# Tuning a minibinder against a Methanohalobium DUF2240 protein

Target, a DUF2240 family protein from Methanohalobium (possibly one domain of it): MKYGVVHVDELTKVVASVYKKKSSSELSLKEFEFALSFDFKWMSPDEASRVSDMAIESNIVYEQDGYINLNINLDNVSIPHDFKPSDELFKEKSIIEQIMEYITVTMNMDKQKVASLINEKQEEYSQLLYPEISAILVAKELGCDITPFYQKIYKKILQYD

Starting binder: SIEKVALEVLSKISDSPDLIYRTEKKGSKRIIYAKSEETGKEFIAVVDEDKNKLRGLIISKNQ

Predicted complex (target, then binder):
């Protein structure tokens, strides 16, 4: 899950909707996921499981003793009357976007310039690199610390099927 | 060759010019296990066999 305002904001509204409907600050994992898939009919059971994982990772909820507990103030969450999650909820900000943002911030560089450098790196290697590998090379050549991104790329590759 | 590209990339990101390696095929992936003889540091590259592209990199945690 990328930390862009849109994705985290939408996830927060999804979670808040469940707890507001149940009028509770504590739910079992099954109650939370069942609300998303059967009560709201917003998503499949598999997608609901992904939402619970994302909510825990984003610290919107915390898991304790088989329950997930709200970690935000519901009064601060404005939920439109006709709210429902979009397909964008499940789209992580790509690793390439994460690396580009890191370079732009670290080197105080325009995002378009960073994109150009990555494209040039792609051409240098005759398109034999996935874009995120080219981005890592650009970051390394600019002197950025690229260590945090190796494990993220490797974990994505290990996600089979 | 994609293996030479992978080794070049690993050498650049690790600052280790002399890597020895072996490969292993796991379905649609080819895993390149590389090691610097000078430092003993270990590296992994993952090639997407279907697309013939370098997809993943990792450097040993023991650094």
């Amino acid at each position: 899950m990328k930390y862009g305002v849109v994705h985290v904001d939408e996830l927060t509204k999804v979670v808040a909707s469940v707890y507001k409907k149940k009028s509770s600050s504590e739910l079992s994992l099954k109650e939370f996921e069942f609300a998303l898939s059967f009560d709201f009919k917003w998503m499949s059971p598999d997608e609901a499981s992904r939402v619970s994982d994302m909510a825990i990772e984003s610290n919107i909820v915390y898991e304790q003793d088989g329950y997930i507990n709200l970690n935000i103030n519901l009064d601060n969450v404005s939920i439109p009357h006709d709210f429902k999650p979009s397909d964008e909820l499940f789209k992580e900000k790509s690793i390439i976007e994460q690396i580009m943002e890191y370079i732009t911030v670290t080197m105080n560089m325009d995002k378009q310039k960073v994109a150009s450098l990555i494209n040039e790196k792609q051409e240098e290697y005759s398109q034999l690199l996935y874009p995120e590998i080219s981005a890592i090379l650009v970051a390394k050549e600019l002197g950025c610390d690229i260590t945090p991104f190796y494990q993220k790329i490797y974990k994505k590759i290990l996600q089979y099927d | 060759s994609i293996e030479k590209v992978a080794l070049e990339v690993l050498s650049k990101i690790s600052d280790s010019p002399d890597l020895i390696y072996r490969t292993e095929k796991k379905g649609s992936k080819r895993i390149i296990y590389a090691k610097s003889e000078e430092t003993g540091k270990e590296f992994i590259a993952v090639v997407d066999e279907d697309k013939n592209k370098l997809r993943g990199l990792i450097i040993s945690k023991n650094q």

The site was largely helical, with hydrophobic residues such as Ile133, Tyr150, Tyr154 and Ile157 beside a loop spanning Gln127 to Tyr130. The binder met it mainly with its first helix and its third and fourth strands. Below, residues numbered up to 63 are the binder's, and those above 120 are the target's. All structures and binding outcomes were computed, and none was measured.

## Round 1: Asn52Leu + Leu57Asn

Both positions lay on the fourth strand, where Asn52 grazed Leu128 and Leu57 packed against Ile133. Relative to the starting design, the pair weakened the predicted interaction. Leu52 still only grazed Leu128, while Asn57 shifted to Ile153 and Leu54 also lost Ile133. A polar amide may have suited this hydrophobic patch poorly.

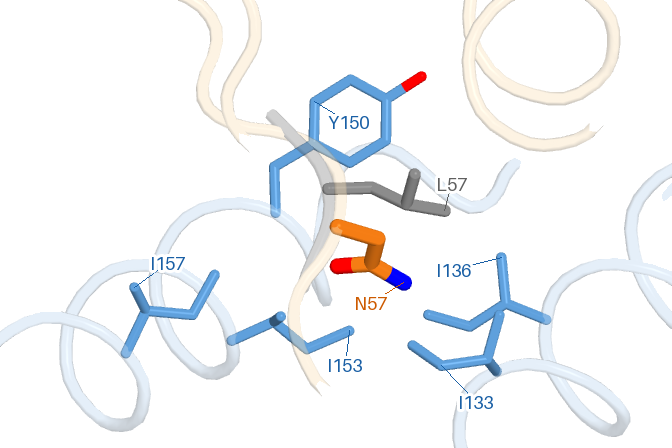
Leu57Asn near Ile133, Tyr150 and Ile153, with the old side chain gray, the new one orange and target residues blue. Dashes in these pictures mark polar contacts in a single prediction; the description keeps to bonds found in a majority of the models.

## Round 2: Ile13Leu + Leu57Thr

Ile13, on the first helix, touched Ile146 and Tyr150, and Leu57 rested on Ile133. Once both were replaced, the modelled interaction was essentially preserved. Leu13 reached Ile136, Leu137, Lys140 and Tyr150, with a backbone hydrogen bond to Lys140, whereas Thr57 made only light contacts. A gain on the helix may have offset a loss on the strand. The starting design was kept.

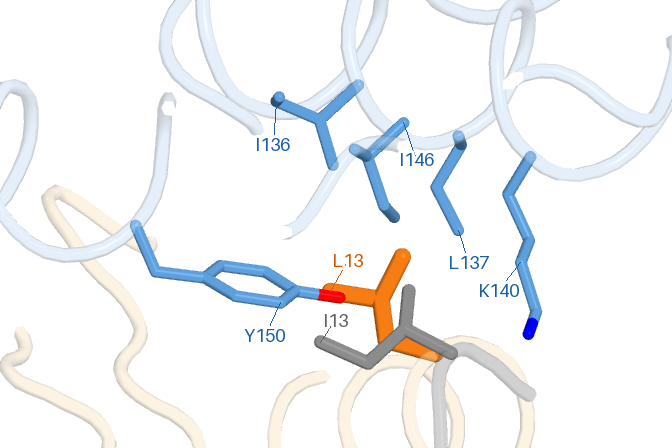
Ile13Leu among Ile136, Leu137, Lys140, Ile146 and Tyr150.

## Round 3: Arg55Gly + Ile58Tyr

On the fourth strand, Arg55 lay against Tyr130 and Ile157, and Ile58 against Tyr154. Under these mutations, predicted binding was better. Gly55 barely met the target, Tyr58 spread across Tyr150, Gln151 and Tyr154, and Ile44 and Val46 gained contact with Tyr154. Removing the arginine may have let the sheet settle closer, although either mutation could have been responsible. This became the best design so far.

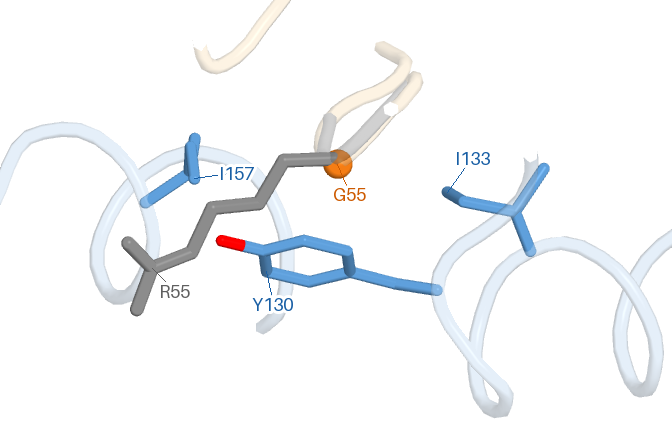
Arg55Gly beside Tyr130, Ile133 and Ile157.

## Round 4: Gly55Pro + Leu57Thr

Gly55 sat lightly against Tyr130, Ile133, Ile153 and Ile157, while Leu57 now packed on both Ile133 and Tyr150. Computed binding went down sharply. Pro55 pressed on Tyr130 and Ile157, Thr57 made little contact, and Asp48 and Lys51 lost their packing on Tyr130. Proline fits strands poorly and may have displaced its neighbours.

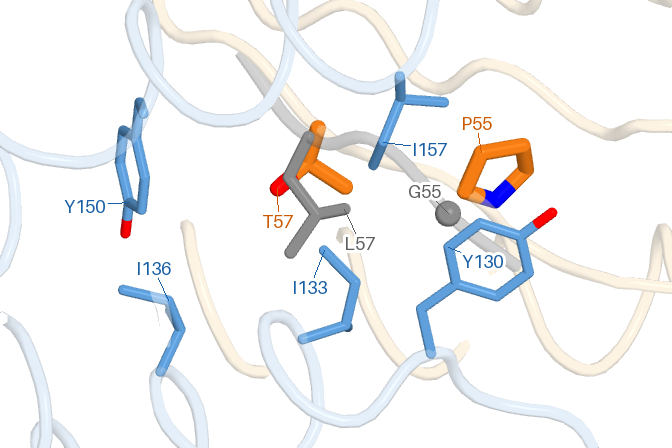
Gly55Pro and Leu57Thr near Tyr130, Ile133, Tyr150 and Ile157.

## Round 5: Lys53Met + Leu54Phe

Lys53 packed on Leu128 and Tyr130 and hydrogen-bonded to the Gln127 backbone. Leu54 formed backbone-to-backbone hydrogen bonds with Leu128 and Tyr130, its side chain resting on Leu129 and Ile133. The mutant's predicted binding was greatly diminished. Met53 lost the bond to Gln127, while Phe54 kept the leucine's partners. The ring may have been too bulky, though the contacts did not explain so large a drop.

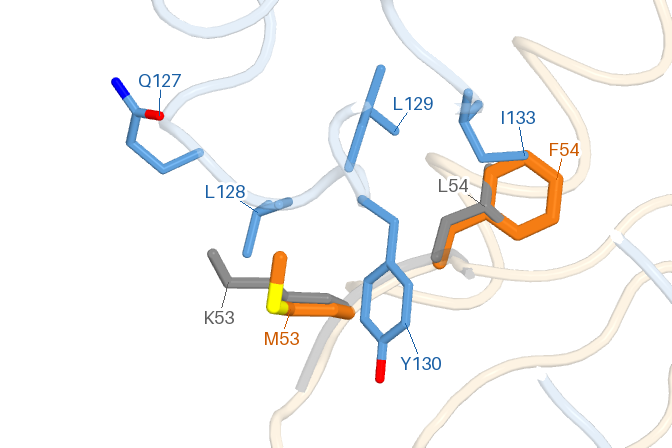
Lys53Met and Leu54Phe beside Gln127, Leu128, Leu129, Tyr130 and Ile133.

## Round 6: Leu54Val + Tyr58Phe

Leu54 touched Leu129 and Ile133, and Tyr58 covered Tyr150, Gln151 and Tyr154. Relative to the best design so far, the modelled interaction was neither stronger nor weaker. Val54 kept the backbone bonds but fell short of Ile133. Phe58 retained the tyrosine's contacts, suggesting that the hydroxyl was dispensable. Neither mutation was carried forward.

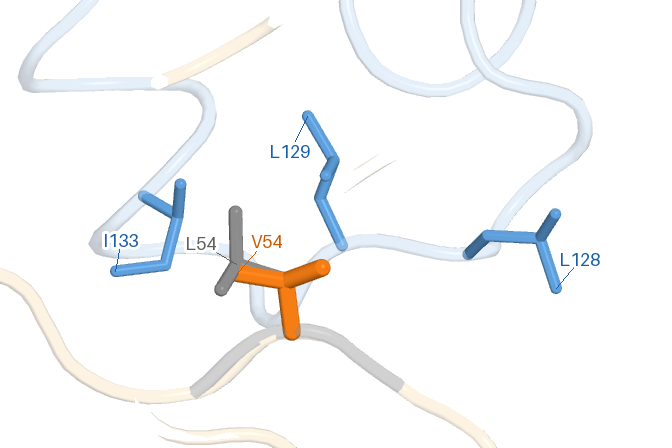
Leu54Val near Leu128, Leu129 and Ile133.

## Round 7: Lys53Arg + Gly55Ala

Lys53 lay along the target loop, bonded to Gln127, and Gly55 skimmed Tyr130 and Ile157. Once these mutations were made, the predicted interaction was severely undermined. Arg53 added a hydrogen bond to the Leu129 backbone and Ala55 packed on Tyr130 and Ile157, but Tyr58 lost Tyr150. Even a methyl group at position 55 may have hindered close approach, although the arginine could have contributed.

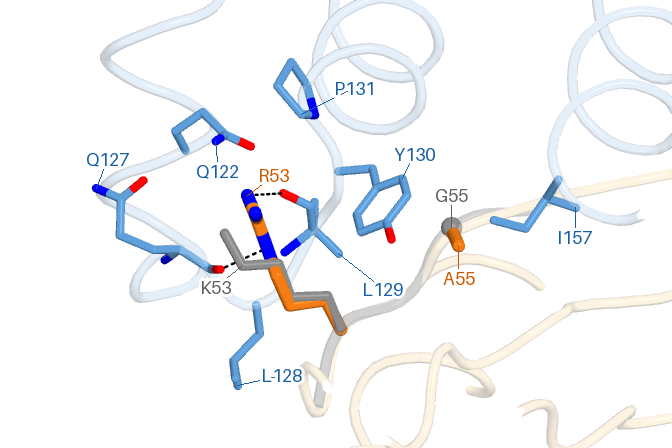
Lys53Arg and Gly55Ala near Gln127, Leu129, Tyr130 and Ile157.

## Round 8: Val5Thr + Lys26Tyr

Val5, on the first helix, packed against Tyr125, and Lys26, on the first strand, had no steady partner on the target. Under this pair, computed binding was about the same. Thr5, similar in shape to valine, kept Tyr125 and added Leu128, while Tyr26 reached Leu158. These added contacts apparently mattered little, and the pair was not retained.

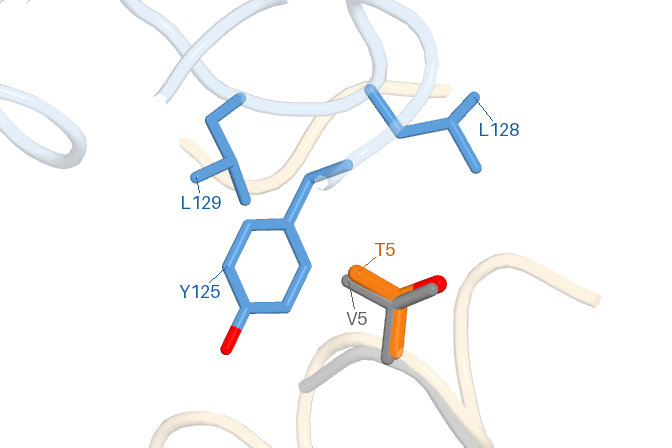
Val5Thr beside Tyr125, Leu128 and Leu129.

## Round 9: Leu57Gln + Ile59Leu

Leu57 bridged Ile133 and Tyr150, and Ile59, further along the strand, also touched Tyr150. Predicted binding fell steeply. Both new residues kept Tyr150, but Gln57 lost Ile133, and packing against the target loop loosened at Asp48, Lys51 and Lys53. As with asparagine, an amide seemed a poor substitute for the hydrophobic Leu57.

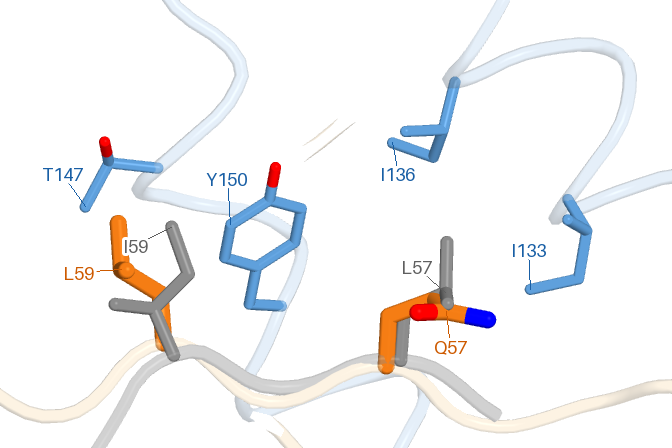
Leu57Gln and Ile59Leu near Ile133, Ile136, Thr147 and Tyr150.

## Round 10: Leu54Val + Leu57Thr

Both leucines rested on Ile133, with Leu54 also touching Leu129 and Leu57 touching Tyr150. The double mutant's modelled binding was much diminished. Neither shorter side chain reached Ile133, and Val9 lost Tyr125 and Leu137. Each mutation had been tolerated with another partner, so uncovering Ile133 from both sides may have been the problem.

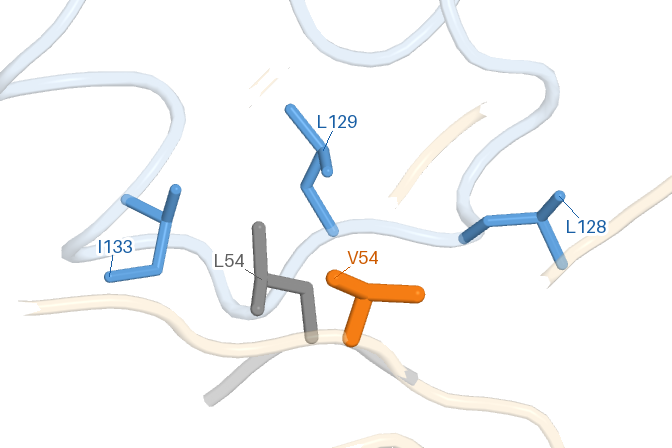
Leu54Val beside Leu128, Leu129 and Ile133.

## Round 11: Asp48Phe + Gly55Phe

Asp48, on the third strand, packed on and hydrogen-bonded to Tyr130, which Gly55 only brushed. Relative to the best design so far, the phenylalanines made the predicted interaction weaker. Both touched Tyr130 and Tyr160, but the hydrogen bond vanished, and Ile44 and Val46 lost Tyr154. The rings may have propped the sheet away from the target while making partial amends with their own packing.

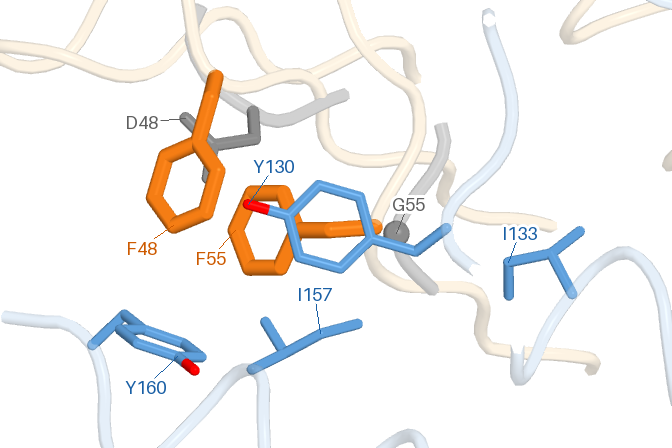
Asp48Phe and Gly55Phe near Tyr130, Ile157 and Tyr160.

## Round 12: Glu8Lys + Leu54Thr

Glu8, on the first helix, barely reached Tyr125, while Leu54 packed on Leu129 and Ile133. Once both were changed, the computed interaction was badly undermined. Lys8 lay against Tyr125. Thr54 kept the backbone bonds but lost both packing partners, and Asp48 came away from Tyr130. Backbone pairing without hydrophobic support was probably insufficient, though the charge reversal at position 8 may also have mattered.

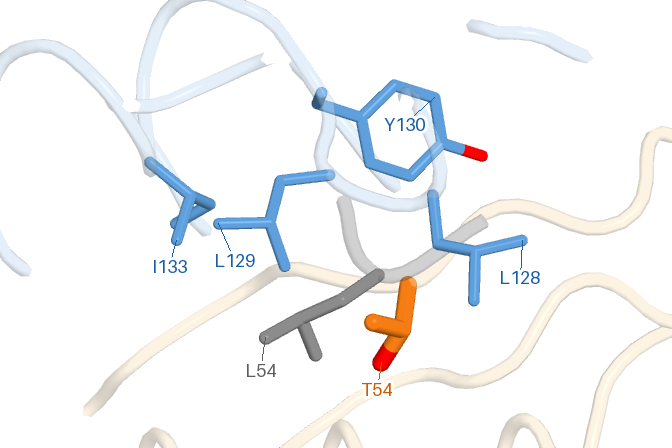
Leu54Thr near Leu128, Leu129, Tyr130 and Ile133.

## Round 13: Lys53Met + Gly55Leu

Lys53 engaged Gln127, Leu128 and Tyr130, and Gly55 lay lightly over Tyr130 and Ile157. Under these mutations, predicted binding was far worse. Met53 kept only Tyr130. Leu55 packed on Tyr130 and Ile157, while Asp48 and Lys51 lost Tyr130, so the new side chain may have crowded out existing contacts.

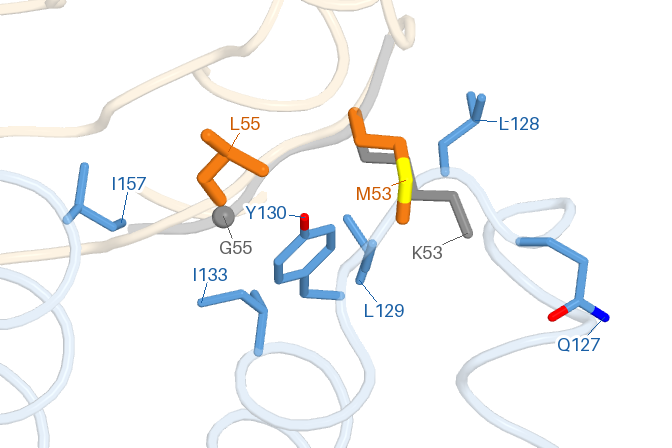
Lys53Met and Gly55Leu near Gln127, Leu128, Tyr130 and Ile157.

## Round 14: Lys26Arg + Gly55Leu

Lys26 made no lasting target contact, and Gly55 made only faint ones. Modelled binding dropped a long way. Arg26 grazed Leu158 and Asp161, and Leu55 again met Tyr130 and Ile157 as Asp48 and Lys51 lost their packing on Tyr130. The same loss beside a different partner mutation pointed to bulk at position 55.

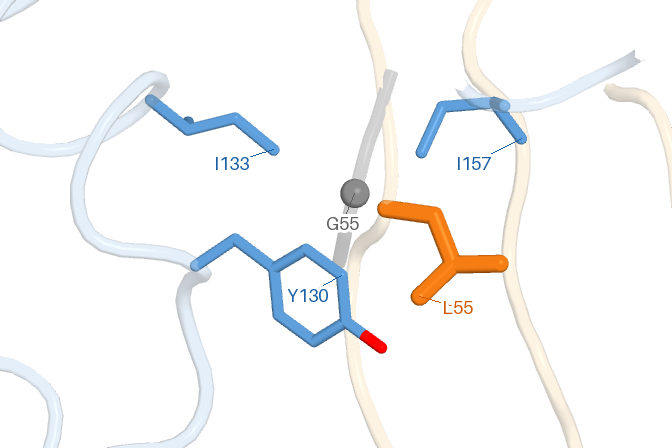
Gly55Leu beside Tyr130, Ile133 and Ile157.

## Round 15: Glu8Asp + Tyr58Asn

Glu8 hardly touched Tyr125, whereas Tyr58 packed on Tyr150, Gln151 and Tyr154. The mutant's predicted binding was enhanced. The shorter Asp8 formed a hydrogen bond to Tyr125, while Asn58 kept only Tyr154 and Lys53 lost its bond to Gln127. The new hydrogen bond may have helped, and position 58 evidently did not require a ring. This became the best design so far.

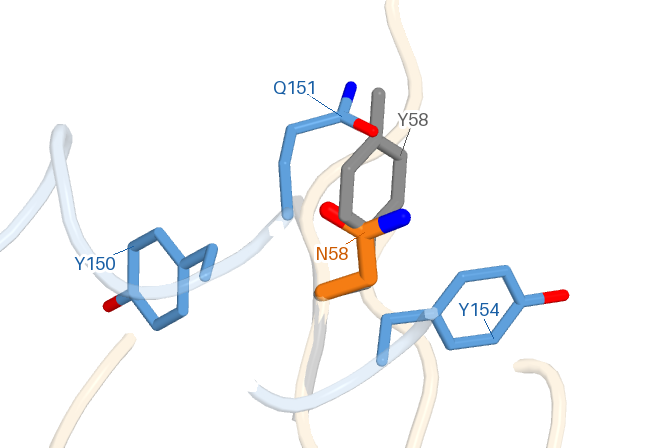
Tyr58Asn near Tyr150, Gln151 and Tyr154.

## Round 16: Leu54Ile + Leu57Thr

Leu54 and Leu57 still shared Ile133. Relative to the new best design, replacing them made the computed interaction weaker. Ile54 kept Leu129 and the backbone bonds, and Thr57 kept Tyr150, but neither packed on Ile133. Side chains that branch close to the backbone seemed to lack leucine's reach.

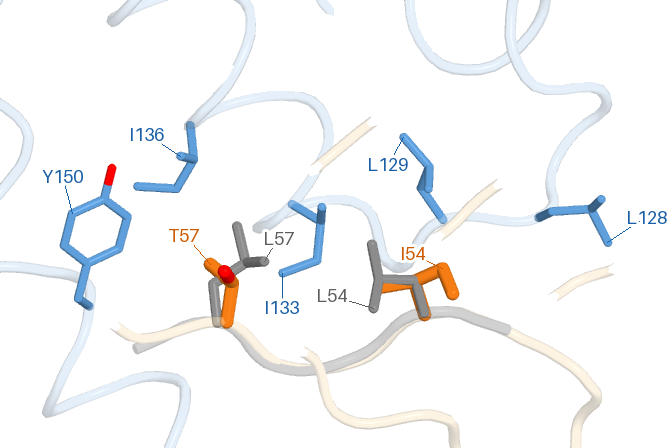
Leu54Ile and Leu57Thr near Leu129, Ile133 and Tyr150.

## Round 17: Ile2Leu + Leu54Ile

Ile2, at the start of the first helix, grazed Leu128, and Leu54 packed on Leu129 and Ile133. Once the two were swapped, the predicted interaction was heavily undermined. Leu2 packed on Leu128, while Ile54 again missed Ile133. That loss hardly explained the size of the drop, since Val54 had also missed Ile133 in round 6 without a net penalty.

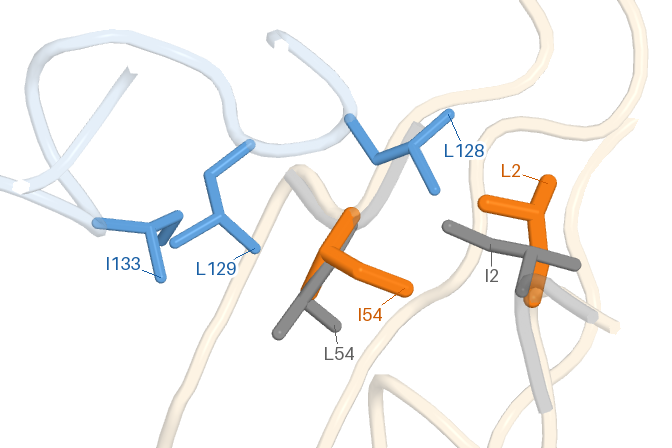
Ile2Leu and Leu54Ile near Leu128, Leu129 and Ile133.

## Round 18: Gly56Ala + Leu57Thr

Gly56, on the fourth strand, skimmed Ile133, Ile153 and Ile157, next to Leu57 on Ile133 and Tyr150. Under this pair, modelled binding was worse. Ala56 added no firm contact. Thr57 hydrogen-bonded to the Tyr150 backbone and moved onto Ile153 and Tyr154, while Val9 lost Leu137 and Ile13 lost Tyr150. The new bond apparently did not repay the lost packing.

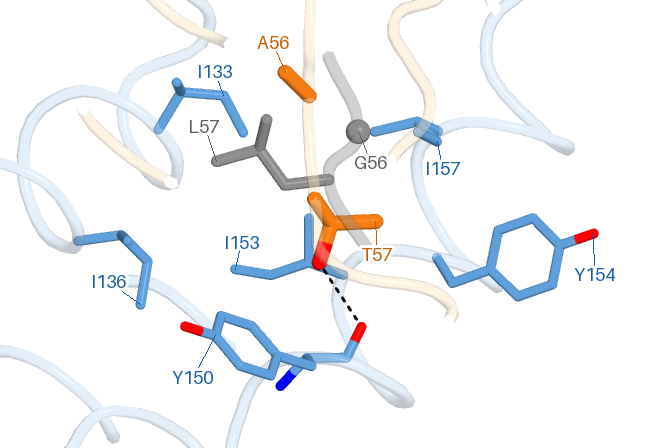
Gly56Ala and Leu57Thr among Ile133, Tyr150, Ile153, Tyr154 and Ile157.

## The final design

The best design overall came from round 15. It differed from the start by Glu8Asp + Arg55Gly + Ile58Asn and was predicted to bind far better, with a confidently modelled interface.

Final binder: SIEKVALDVLSKISDSPDLIYRTEKKGSKRIIYAKSEETGKEFIAVVDEDKNKLGGLNISKNQ

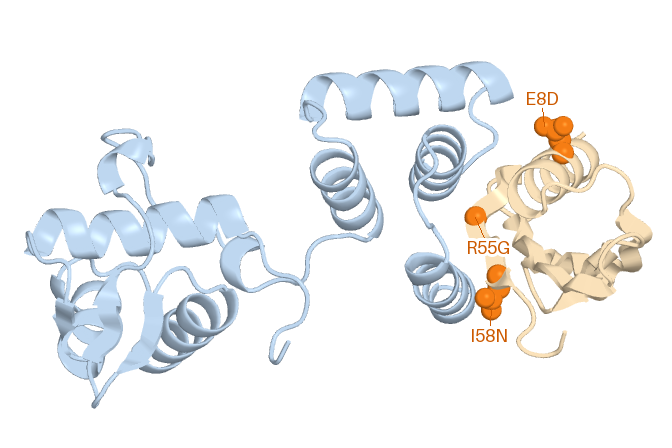
The final complex, with the target pale blue, the binder pale orange and side chains that differ from the start shown as orange spheres.

## What the target wanted

Because mutations came in pairs, single-position preferences remained inferences. The predictions favored a fourth strand paired with the target loop through the backbone of position 54, with leucines at 54 and 57 covering Ile133 and reaching Leu129 and Tyr150. They favored glycine at 55, Lys53 along the loop and Asp48 hydrogen-bonded to Tyr130. Position 58 accepted either an aromatic ring or a small amide.

Around this core, the favored design placed hydrophobic side chains at 5 and 9 against Tyr125, at 13 and 59 against Tyr150, and at 44 and 46 against Tyr154. Asp8 and Lys12 hydrogen-bonded to Tyr125, and salt bridges joined Lys12 to Glu124, Asp15 to Lys140 and Lys29 to Asp161.

The predictions argued against adding a side chain at 55, placing amides at 57, putting phenylalanine, threonine or isoleucine at 54, and replacing both leucines together. Extra contacts were no sure gain, especially when existing packing on Tyr130 or Ile133 was lost.